Student: The target is a transcriptional regulator protein from Hyphomicrobiales.

Target sequence: MAEGQTIGDRVKAIRIDLGMSQQDIADRLGMSLRAWQKMERDEGTPSGETLLLFEKLGINPGWVLAGLGPKLMYEEPAIQVPQGVDVVLFQRVGDTVQTVFIECKQRPPQRALLAETANFYNELLSLVTDVRDEAVVEALIPVVRSRFKERLAKAEPGTGKRSAS

Starting minibinder: SSPEEVYRRLARLPNSQLRIYAEVVRLLMRYGKFSLEEALEIIAIIIDAGMNNEEIFAYVRRAVRRRQRELRRRSGLRGR

Predicted structure:
Amino acid sequence: MAEGQTIGDRVKAIRIDLGMSQQDIADRLGMSLRAWQKMERDEGTPSGETLLLFEKLGINPGWVLAGLGPKLMYEEPAIQVPQGVDVVLFQRVGDTVQTVFIECKQRPPQRALLAETANFYNELLSLVTDVRDEAVVEALIPVVRSRFKERLAKAEPGTGKRSAS
Amino acid sequence: SSPEEVYRRLARLPNSQLRIYAEVVRLLMRYGKFSLEEALEIIAIIIDAGMNNEEIFAYVRRAVRRRQRELRRRSGLRGR
Repeated sequence: MAEGQTIGDRVKAIRIDLGMSQQDIADRLGMSLRAWQKMERDEGTPSGETLLLFEKLGINPGWVLAGLGPKLMYEEPAIQVPQGVDVVLFQRVGDTVQTVFIECKQRPPQRALLAETANFYNELLSLVTDVRDEAVVEALIPVVRSRFKERLAKAEPGTGKRSAS
Repeated sequence: SSPEEVYRRLARLPNSQLRIYAEVVRLLMRYGKFSLEEALEIIAIIIDAGMNNEEIFAYVRRAVRRRQRELRRRSGLRGR
């Protein structure tokens, strides 16, 4: 093993611990063989999208990126209970969306309120590898809120047509 | 500097980079025992410095390791 562990050294170590070829692990993660091989050679740092793929095998992205924590988060990640909507989080997102509409002095129809609540919720799911990580969810809700509020502020309610760019 | 300012700066990032910062928060709070406010302060430093992802995680690793040593020293002082 090379001195001073690199990200490539650590992803290779995980693959070897799992007993997989480069092709096997790329297939299981849903990434190309070339992309996996580049990562093992330290040709670029894993993207945020790549971090989400690690969840499929329970790979700890913190260990890969920074050498912190265990290599694998779970011994047997295949025993995950199917998830439906997290009702508590969804209700909280709905409250947040309603508050933003009020702050922007807009009164959406119920259908639009529900659509925006769903959009916000789905955006959170796309950013978080594990919604059970309350600290990360708490940090991201204000970020998504800021994006939503900015988008509403740029939309022009009322009689005028949008300015063409 | 304020948490709200940090949130606005994060909101402007592409999703790929925002996912990187989500992992930074996770590492700082889970392994470094930083509060969310402390984690946001560290994120502000990272953003102001213009760090690339390799630099980000090297910085985070050092911050976490320093905090872990500090916490061990506090525990050891009580025992001996």

Tutor: All structures and effects here come from computer prediction rather than measurement, so real binding may differ.

Student: What happens if the binder changes leucine 18 to glutamine, arginine 19 to tyrosine and alanine 22 to isoleucine?

Tutor: Leu18 rests against target Leu127, Leu140 and Val143, and Ala22 against Leu140. Arg19's contacts include a salt bridge to target Glu49 and a hydrogen bond to the Ser126 backbone. Predicted affinity falls sharply, and no reliable complex emerges. Polar glutamine probably suits that greasy patch poorly, though any of the mutations could be responsible.

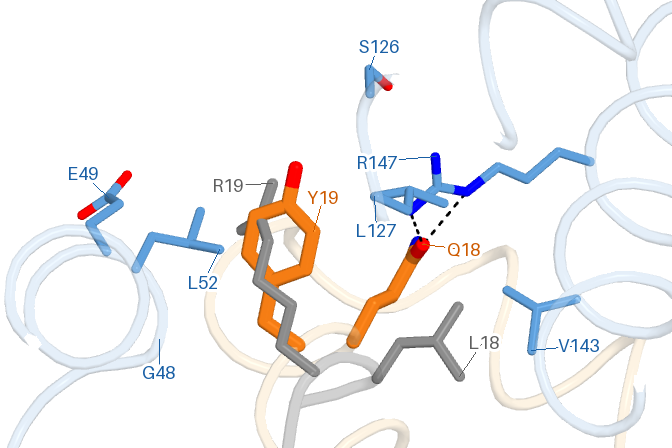
Arginine 19 to tyrosine and leucine 18 to glutamine near target Glu49, Leu127 and Val143, with old side chains gray, new ones orange and target residues blue. These views use one predicted model apiece and draw its polar contacts as dashes; the text counts only contacts that most of the models share.

Student: What about alanine 11 to isoleucine, glutamate 23 to isoleucine and phenylalanine 57 to tyrosine?

Tutor: Ala11's backbone hydrogen-bonds to target Arg147. Glu23 touches target Leu51 and Pro61 and bonds to the Gly62 backbone, while Phe57 lies against target Leu65 and Ala66. This mutant is predicted to bind worse. Ile11 keeps the backbone bond, Ile23 cannot bond to Gly62, and Tyr57 bonds to the target's Pro46 backbone. These exchanges reveal no clear culprit.

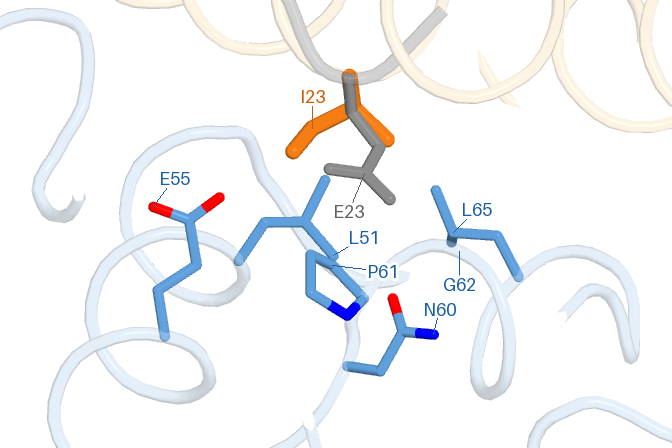
Glutamate 23 to isoleucine beside target Leu51, Pro61 and Gly62.

Student: And leucine 10 to valine, tyrosine 31 to isoleucine and asparagine 53 to leucine?

Tutor: Leu10 meets target Val143, Tyr31 covers target Leu68 and Gly69, and Asn53 touches target Thr45. The predicted loss is large, leaving no trustworthy arrangement to inspect. Valine and isoleucine branch close to the backbone, which may strain the binder's helices.

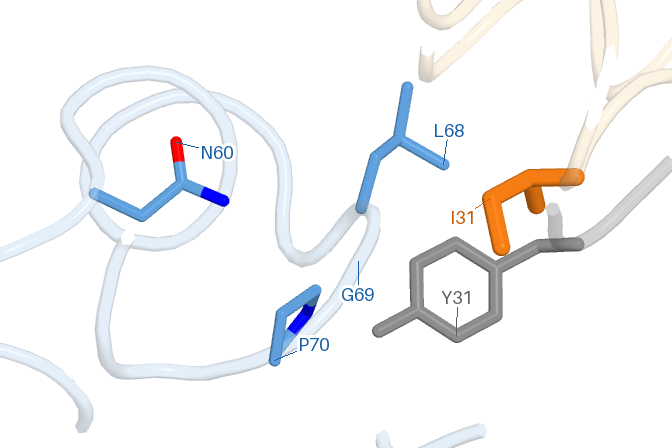
Tyrosine 31 to isoleucine near target Leu68 and Gly69.

Student: Suppose we take glutamate 23 to aspartate, tyrosine 31 to leucine and glutamate 54 to glutamine.

Tutor: Glu23 sits by target Pro61 and Gly62, Tyr31 by target Leu68, and Glu54 only grazes target Thr45. Predicted affinity hardly moves, so the starting binder remains the working design. Asp23 pairs with target Lys56 and Leu31 finds target Leu52, perhaps compensating for the contacts given up.

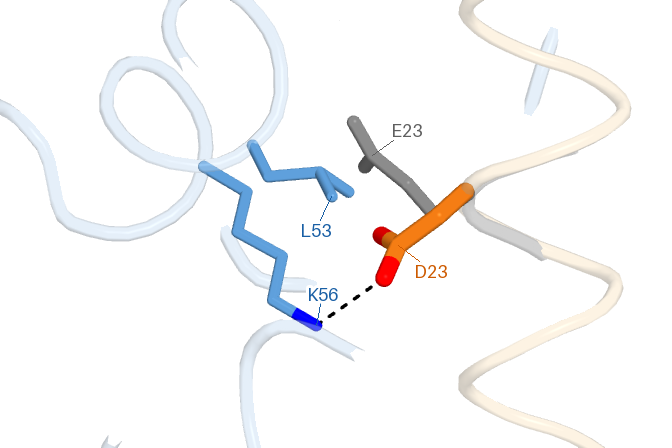
Glutamate 23 to aspartate near target Leu53 and Lys56, with the old binder laid onto the new pose.

Student: How do alanine 11 to glycine, arginine 12 to histidine and leucine 18 to lysine fare?

Tutor: Ala11 bonds to target Arg147, Arg12 forms a salt bridge with target Glu150, and Leu18 occupies the patch around target Leu127. The mutations are predicted to impair binding severely, with no dependable placement. Burying lysine's charge is a plausible cause, although glycine may also loosen the first helix.

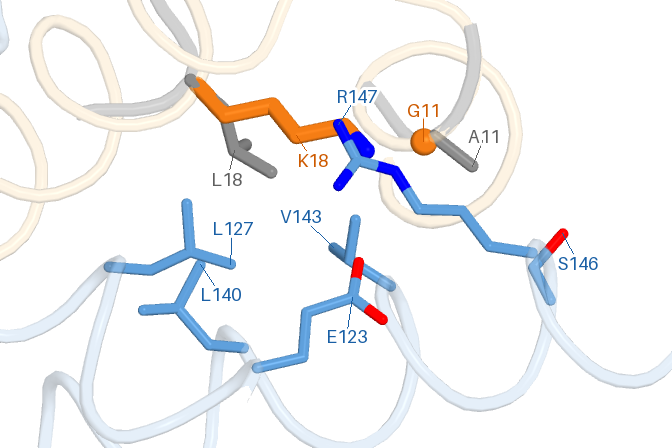
Leucine 18 to lysine and alanine 11 to glycine near target Leu127, Val143 and Arg147, with the mutant laid onto the earlier pose.

Student: What of arginine 26 to glutamine, leucine 27 to isoleucine and methionine 29 to glutamine?

Tutor: Arg26 hydrogen-bonds to target Asn60 and leans on Asp133 and Val136. Leu27 contacts target Gly62 and Leu68, and Met29 target Ala135. The modelled interface deteriorates badly, and the binder's position becomes uncertain. Reshaping these neighbors together may spoil the second helix's fit.

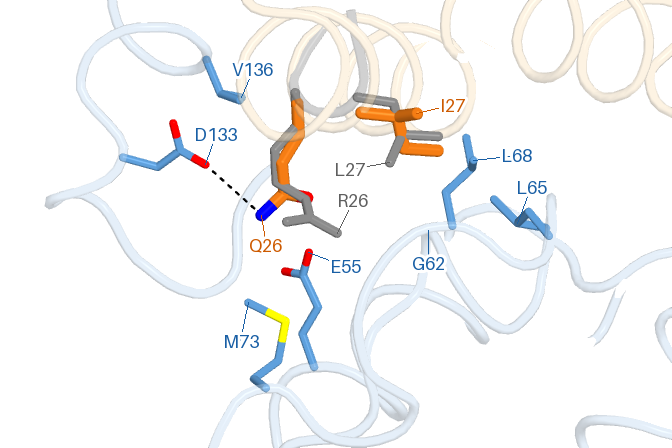
Arginine 26 to glutamine and leucine 27 to isoleucine near target Gly62, Leu68 and Asp133.

Student: And arginine 26 to tyrosine, arginine 30 to valine and leucine 36 to aspartate?

Tutor: Arg26 lies by target Asn60 and Asp133, Arg30 has no lasting partner, and Leu36 touches target Ala139. Predicted binding is about level, and the working design stays. Tyr26 lies along target Arg132, Asp133 and Val136, Val30 reaches Asp133, and Asp36 loses touch. An aromatic ring can apparently replace arginine's packing here.

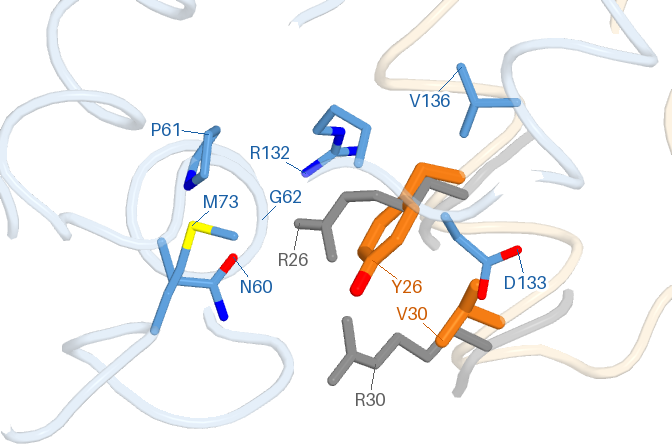
Arginine 26 to tyrosine and arginine 30 to valine near target Arg132, Asp133 and Val136.

Student: What comes of glutamate 23 to serine, valine 25 to isoleucine and phenylalanine 57 to tyrosine?

Tutor: Glu23 bonds to target Gly62, Val25 touches target Ala139, and Phe57 meets target Leu65 and Ala66. Predicted affinity rises, making this the working design. Ser23 only brushes the target, Ile25 stays on Ala139, and Tyr57 spans target Leu51 and Leu65. Fuller hydrophobic packing may help, but Tyr57 also appeared in an earlier predicted loss, so it earns no separate credit.

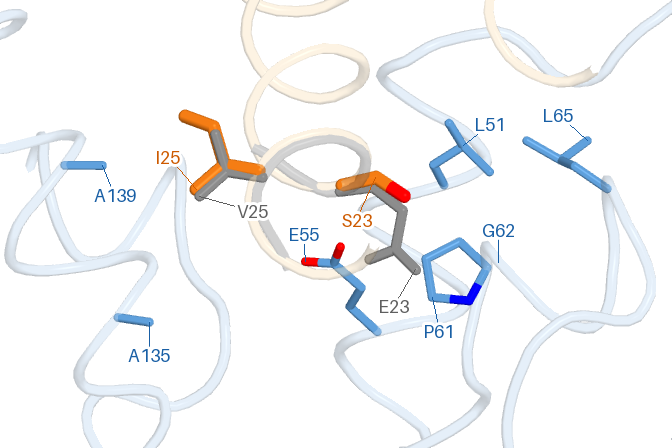
Glutamate 23 to serine and valine 25 to isoleucine near target Glu55, Pro61 and Ala139.

Student: From there, what about alanine 22 to arginine, arginine 26 to lysine and arginine 61 to tyrosine?

Tutor: Ala22 skims target Leu127, Val136 and Leu140. Arg26 now bridges target Glu55 and Asp133, and Arg61 touches target Ala66. The result is a predicted loss. The binder shifts: Arg22 bonds to the target's Leu127 backbone, Lys26 keeps Asp133 but loses Glu55, and Tyr61 finds no stable partner. Binder Arg19 leaves target Ser126 and Leu127, perhaps displaced by the bulky Arg22.

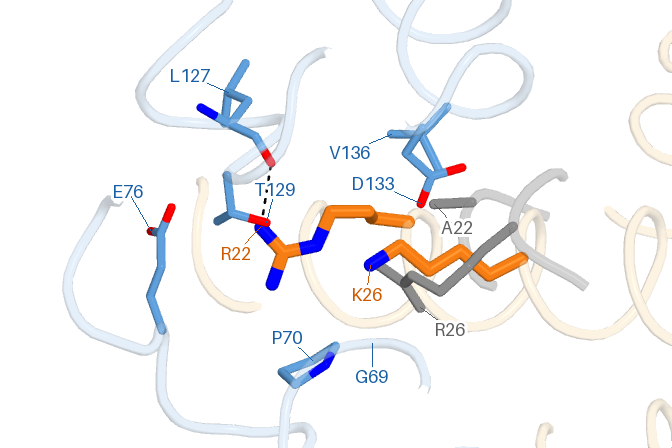
Arginine 26 to lysine and alanine 22 to arginine near target Leu127, Asp133 and Val136.

Student: And tyrosine 7 to tryptophan, arginine 30 to lysine and tyrosine 57 to asparagine?

Tutor: Tyr7 covers target Pro142 and Val143, Arg30 is unengaged, and Tyr57 lies on target Leu51 and Leu65. This mutant is predicted to bind far worse. The binder moves, and although Trp7 keeps the same partners, Asn57 loses contact. Stripping the ring from those leucines is a likely contributor.

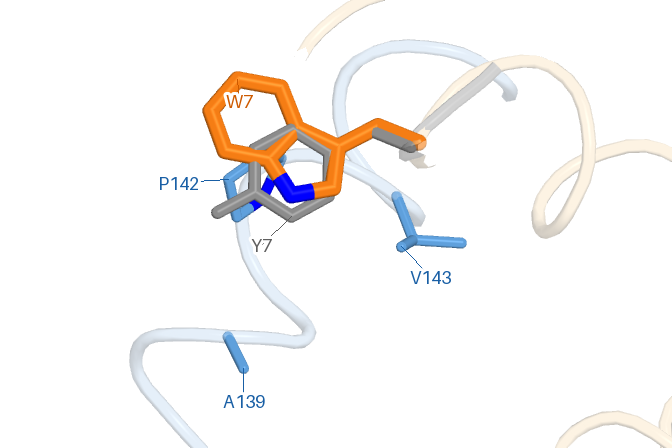
Tyrosine 7 to tryptophan beside target Ala139, Pro142 and Val143, with the old binder laid onto the new pose.

Student: How about asparagine 53 to leucine, glutamate 54 to aspartate and arginine 61 to leucine?

Tutor: Asn53 is now free, Glu54 hydrogen-bonds to target Thr45, and Arg61 touches target Ala66. Predicted affinity is essentially unchanged, so none is kept. Leu53 meets target Gly48, Glu49 and Leu52, Asp54 bonds to the Gly48 backbone, and Leu61 reaches target Leu65. Contacts lost by binder Arg19 and Leu27 may offset these.

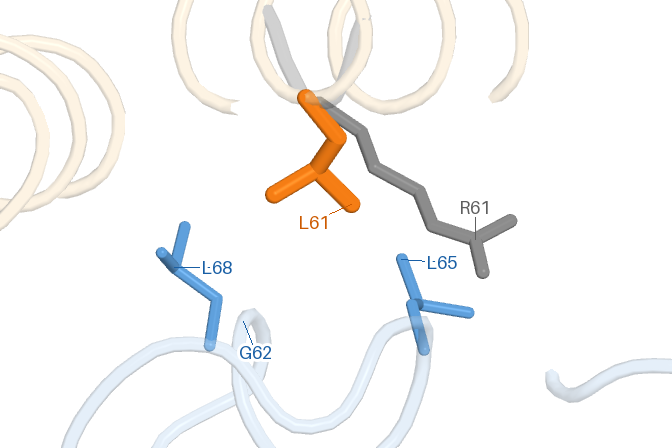
Arginine 61 to leucine near target Gly62, Leu65 and Leu68, with the old binder laid onto the new pose.

Student: What follows from arginine 12 to tyrosine, leucine 27 to tyrosine and leucine 36 to phenylalanine?

Tutor: Arg12 barely reaches target Glu150 here, Leu27 fits against target Gly62 and Leu68, and Leu36 against target Ala139. A steep predicted loss follows, without a credible complex. The rings may crowd spaces shaped for leucine.

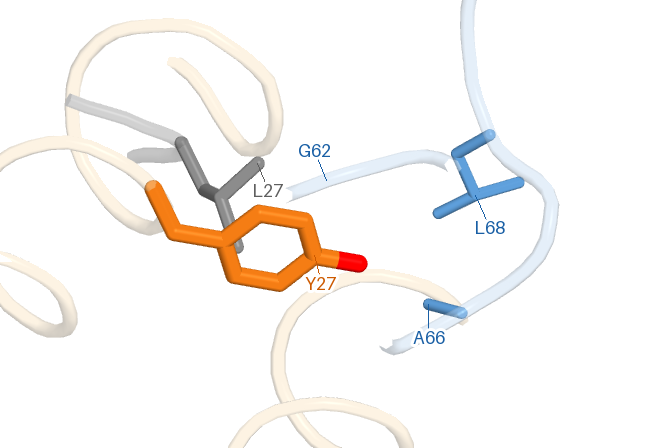
Leucine 27 to tyrosine near target Gly62, Ala66 and Leu68.

Student: And alanine 11 to aspartate, isoleucine 25 to valine and tyrosine 57 to isoleucine?

Tutor: Ala11 bonds to target Arg147, Ile25 touches target Ala139, and Tyr57 covers target Leu51 and Leu65. Predicted affinity drops steeply, and the binder finds no convincing position. The starting design accommodated Val25, so suspicion falls more on the lost ring or on placing aspartate near target Glu150.

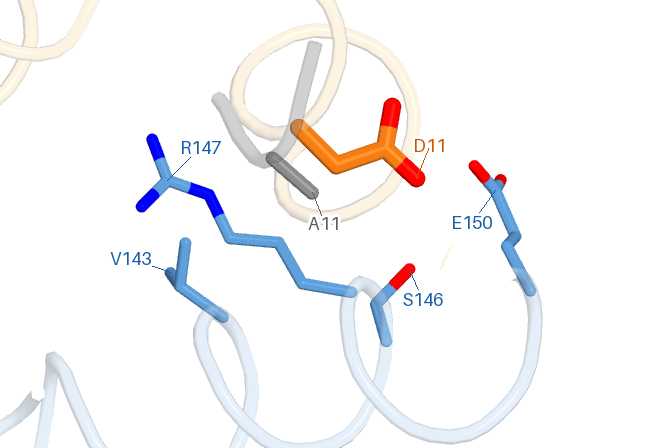
Alanine 11 to aspartate near target Arg147 and Glu150, with the mutant laid onto the earlier pose.

Student: What about tyrosine 7 to valine, serine 16 to threonine and arginine 19 to lysine?

Tutor: Tyr7 rests on target Pro142 and Val143, and Ser16 has no steady partner. Arg19 touches target Leu52 and Leu127 and bonds to the Ser126 backbone. The modelled interface is about as good as before, and the working design stands. Val7 and Lys19 preserve those contacts, probably explaining the tolerance, while Thr16 just grazes the target.

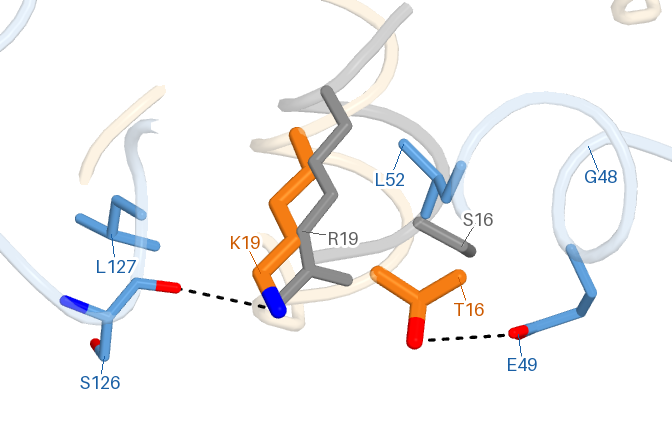
Arginine 19 to lysine and serine 16 to threonine near target Glu49, Ser126 and Leu127.

Student: And serine 16 to arginine, methionine 29 to arginine and glutamine 68 to asparagine?

Tutor: Ser16 and Gln68 make no persistent contact, and Met29 touches target Ala135. These mutations are predicted to improve binding and join the working design. Arg16 forms a salt bridge with target Glu49. Arg29 still touches Ala135, bonds to its backbone and pairs with target Glu138, while Asn68 brushes target Leu68. Matching the target's acidic groups probably contributes.

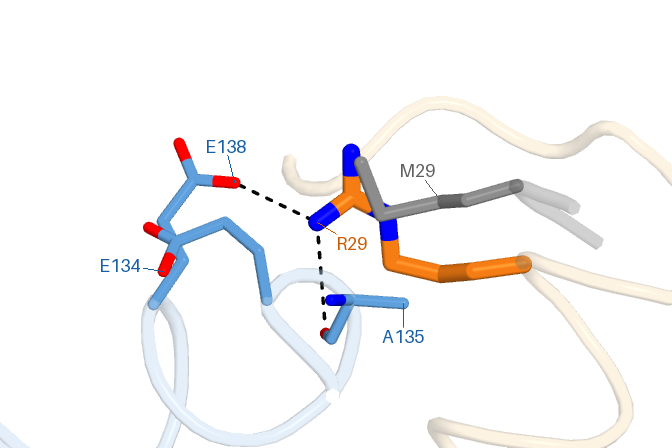
Methionine 29 to arginine beside target Glu134, Ala135 and Glu138.

Student: What about serine 23 to glutamate, arginine 61 to glutamate and valine 64 to methionine?

Tutor: Ser23 now hydrogen-bonds to target Glu55, Arg61 touches target Ala66, and Val64 target Leu68. The modelled interface improves, and this becomes the working design. The binder shifts, putting Glu23 on target Leu52 and Glu61 on target Leu65, with Met64 only lightly engaged. Yet Glu23 sits near the like-charged Glu55, and Arg16 loses its salt bridge, so the contacts don't readily explain the predicted gain.

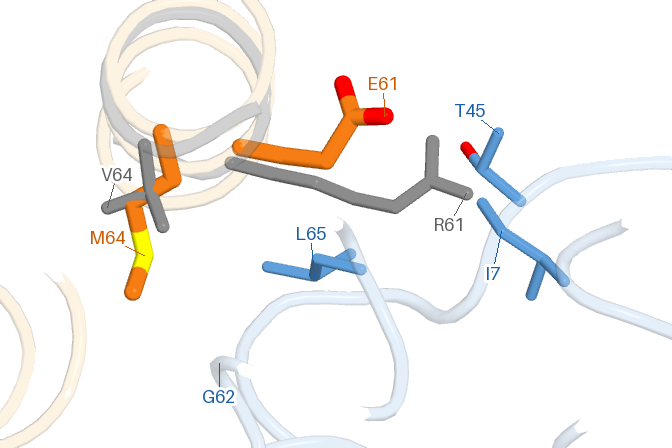
Arginine 61 to glutamate and valine 64 to methionine near target Gly62 and Leu65, with the old binder laid onto the new pose.

Student: Which design is best overall?

Tutor: That last mutant, which is predicted to bind far better than the start. It carries Arg16, Ile25, Arg29, Tyr57, Glu61, Met64 and Asn68, with Glu23 restored.

Final sequence: SSPEEVYRRLARLPNRQLRIYAEVIRLLRRYGKFSLEEALEIIAIIIDAGMNNEEIYAYVERAMRRRNRELRRRSGLRGR

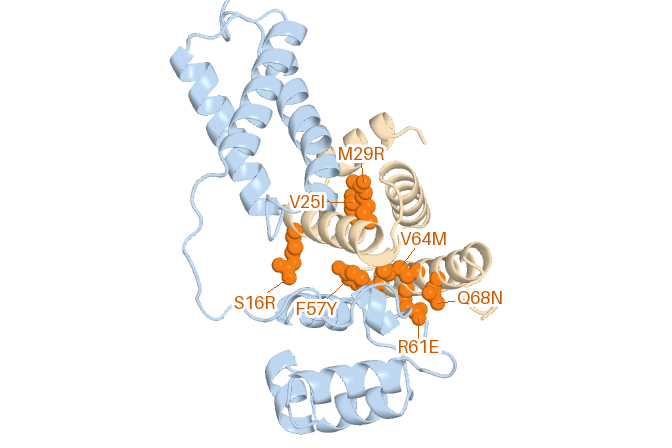
The whole final complex, with the target pale blue, the binder pale orange and side chains that differ from the start as orange spheres.

Student: So what does this target want?

Tutor: Mutations always came in groups, so each preference is an inference. The predictions favor hydrophobic binder residues at 7, 10, 18 and 25 against target Leu127, Ala139, Pro142 and Val143, with a small Ala22 beside Leu140. The binder's backbone at 11 and 13, together with Asn15, holds target Arg147, while arginine or lysine at 19 reaches the Ser126 backbone.

Around these, the predictions favor arginines at binder positions 26, 29 and 30, facing target Glu55, Asp133 and Glu138, although 26 and 30 tolerate some uncharged replacements. They also favor leucine at 27 and an aromatic ring at 57. Positions 23 and 61 accept varied side chains.

The choices to avoid, judging by the predicted losses, are polar or charged residues at binder position 18, bulk at 22, replacing Leu27 and removing the ring at 57.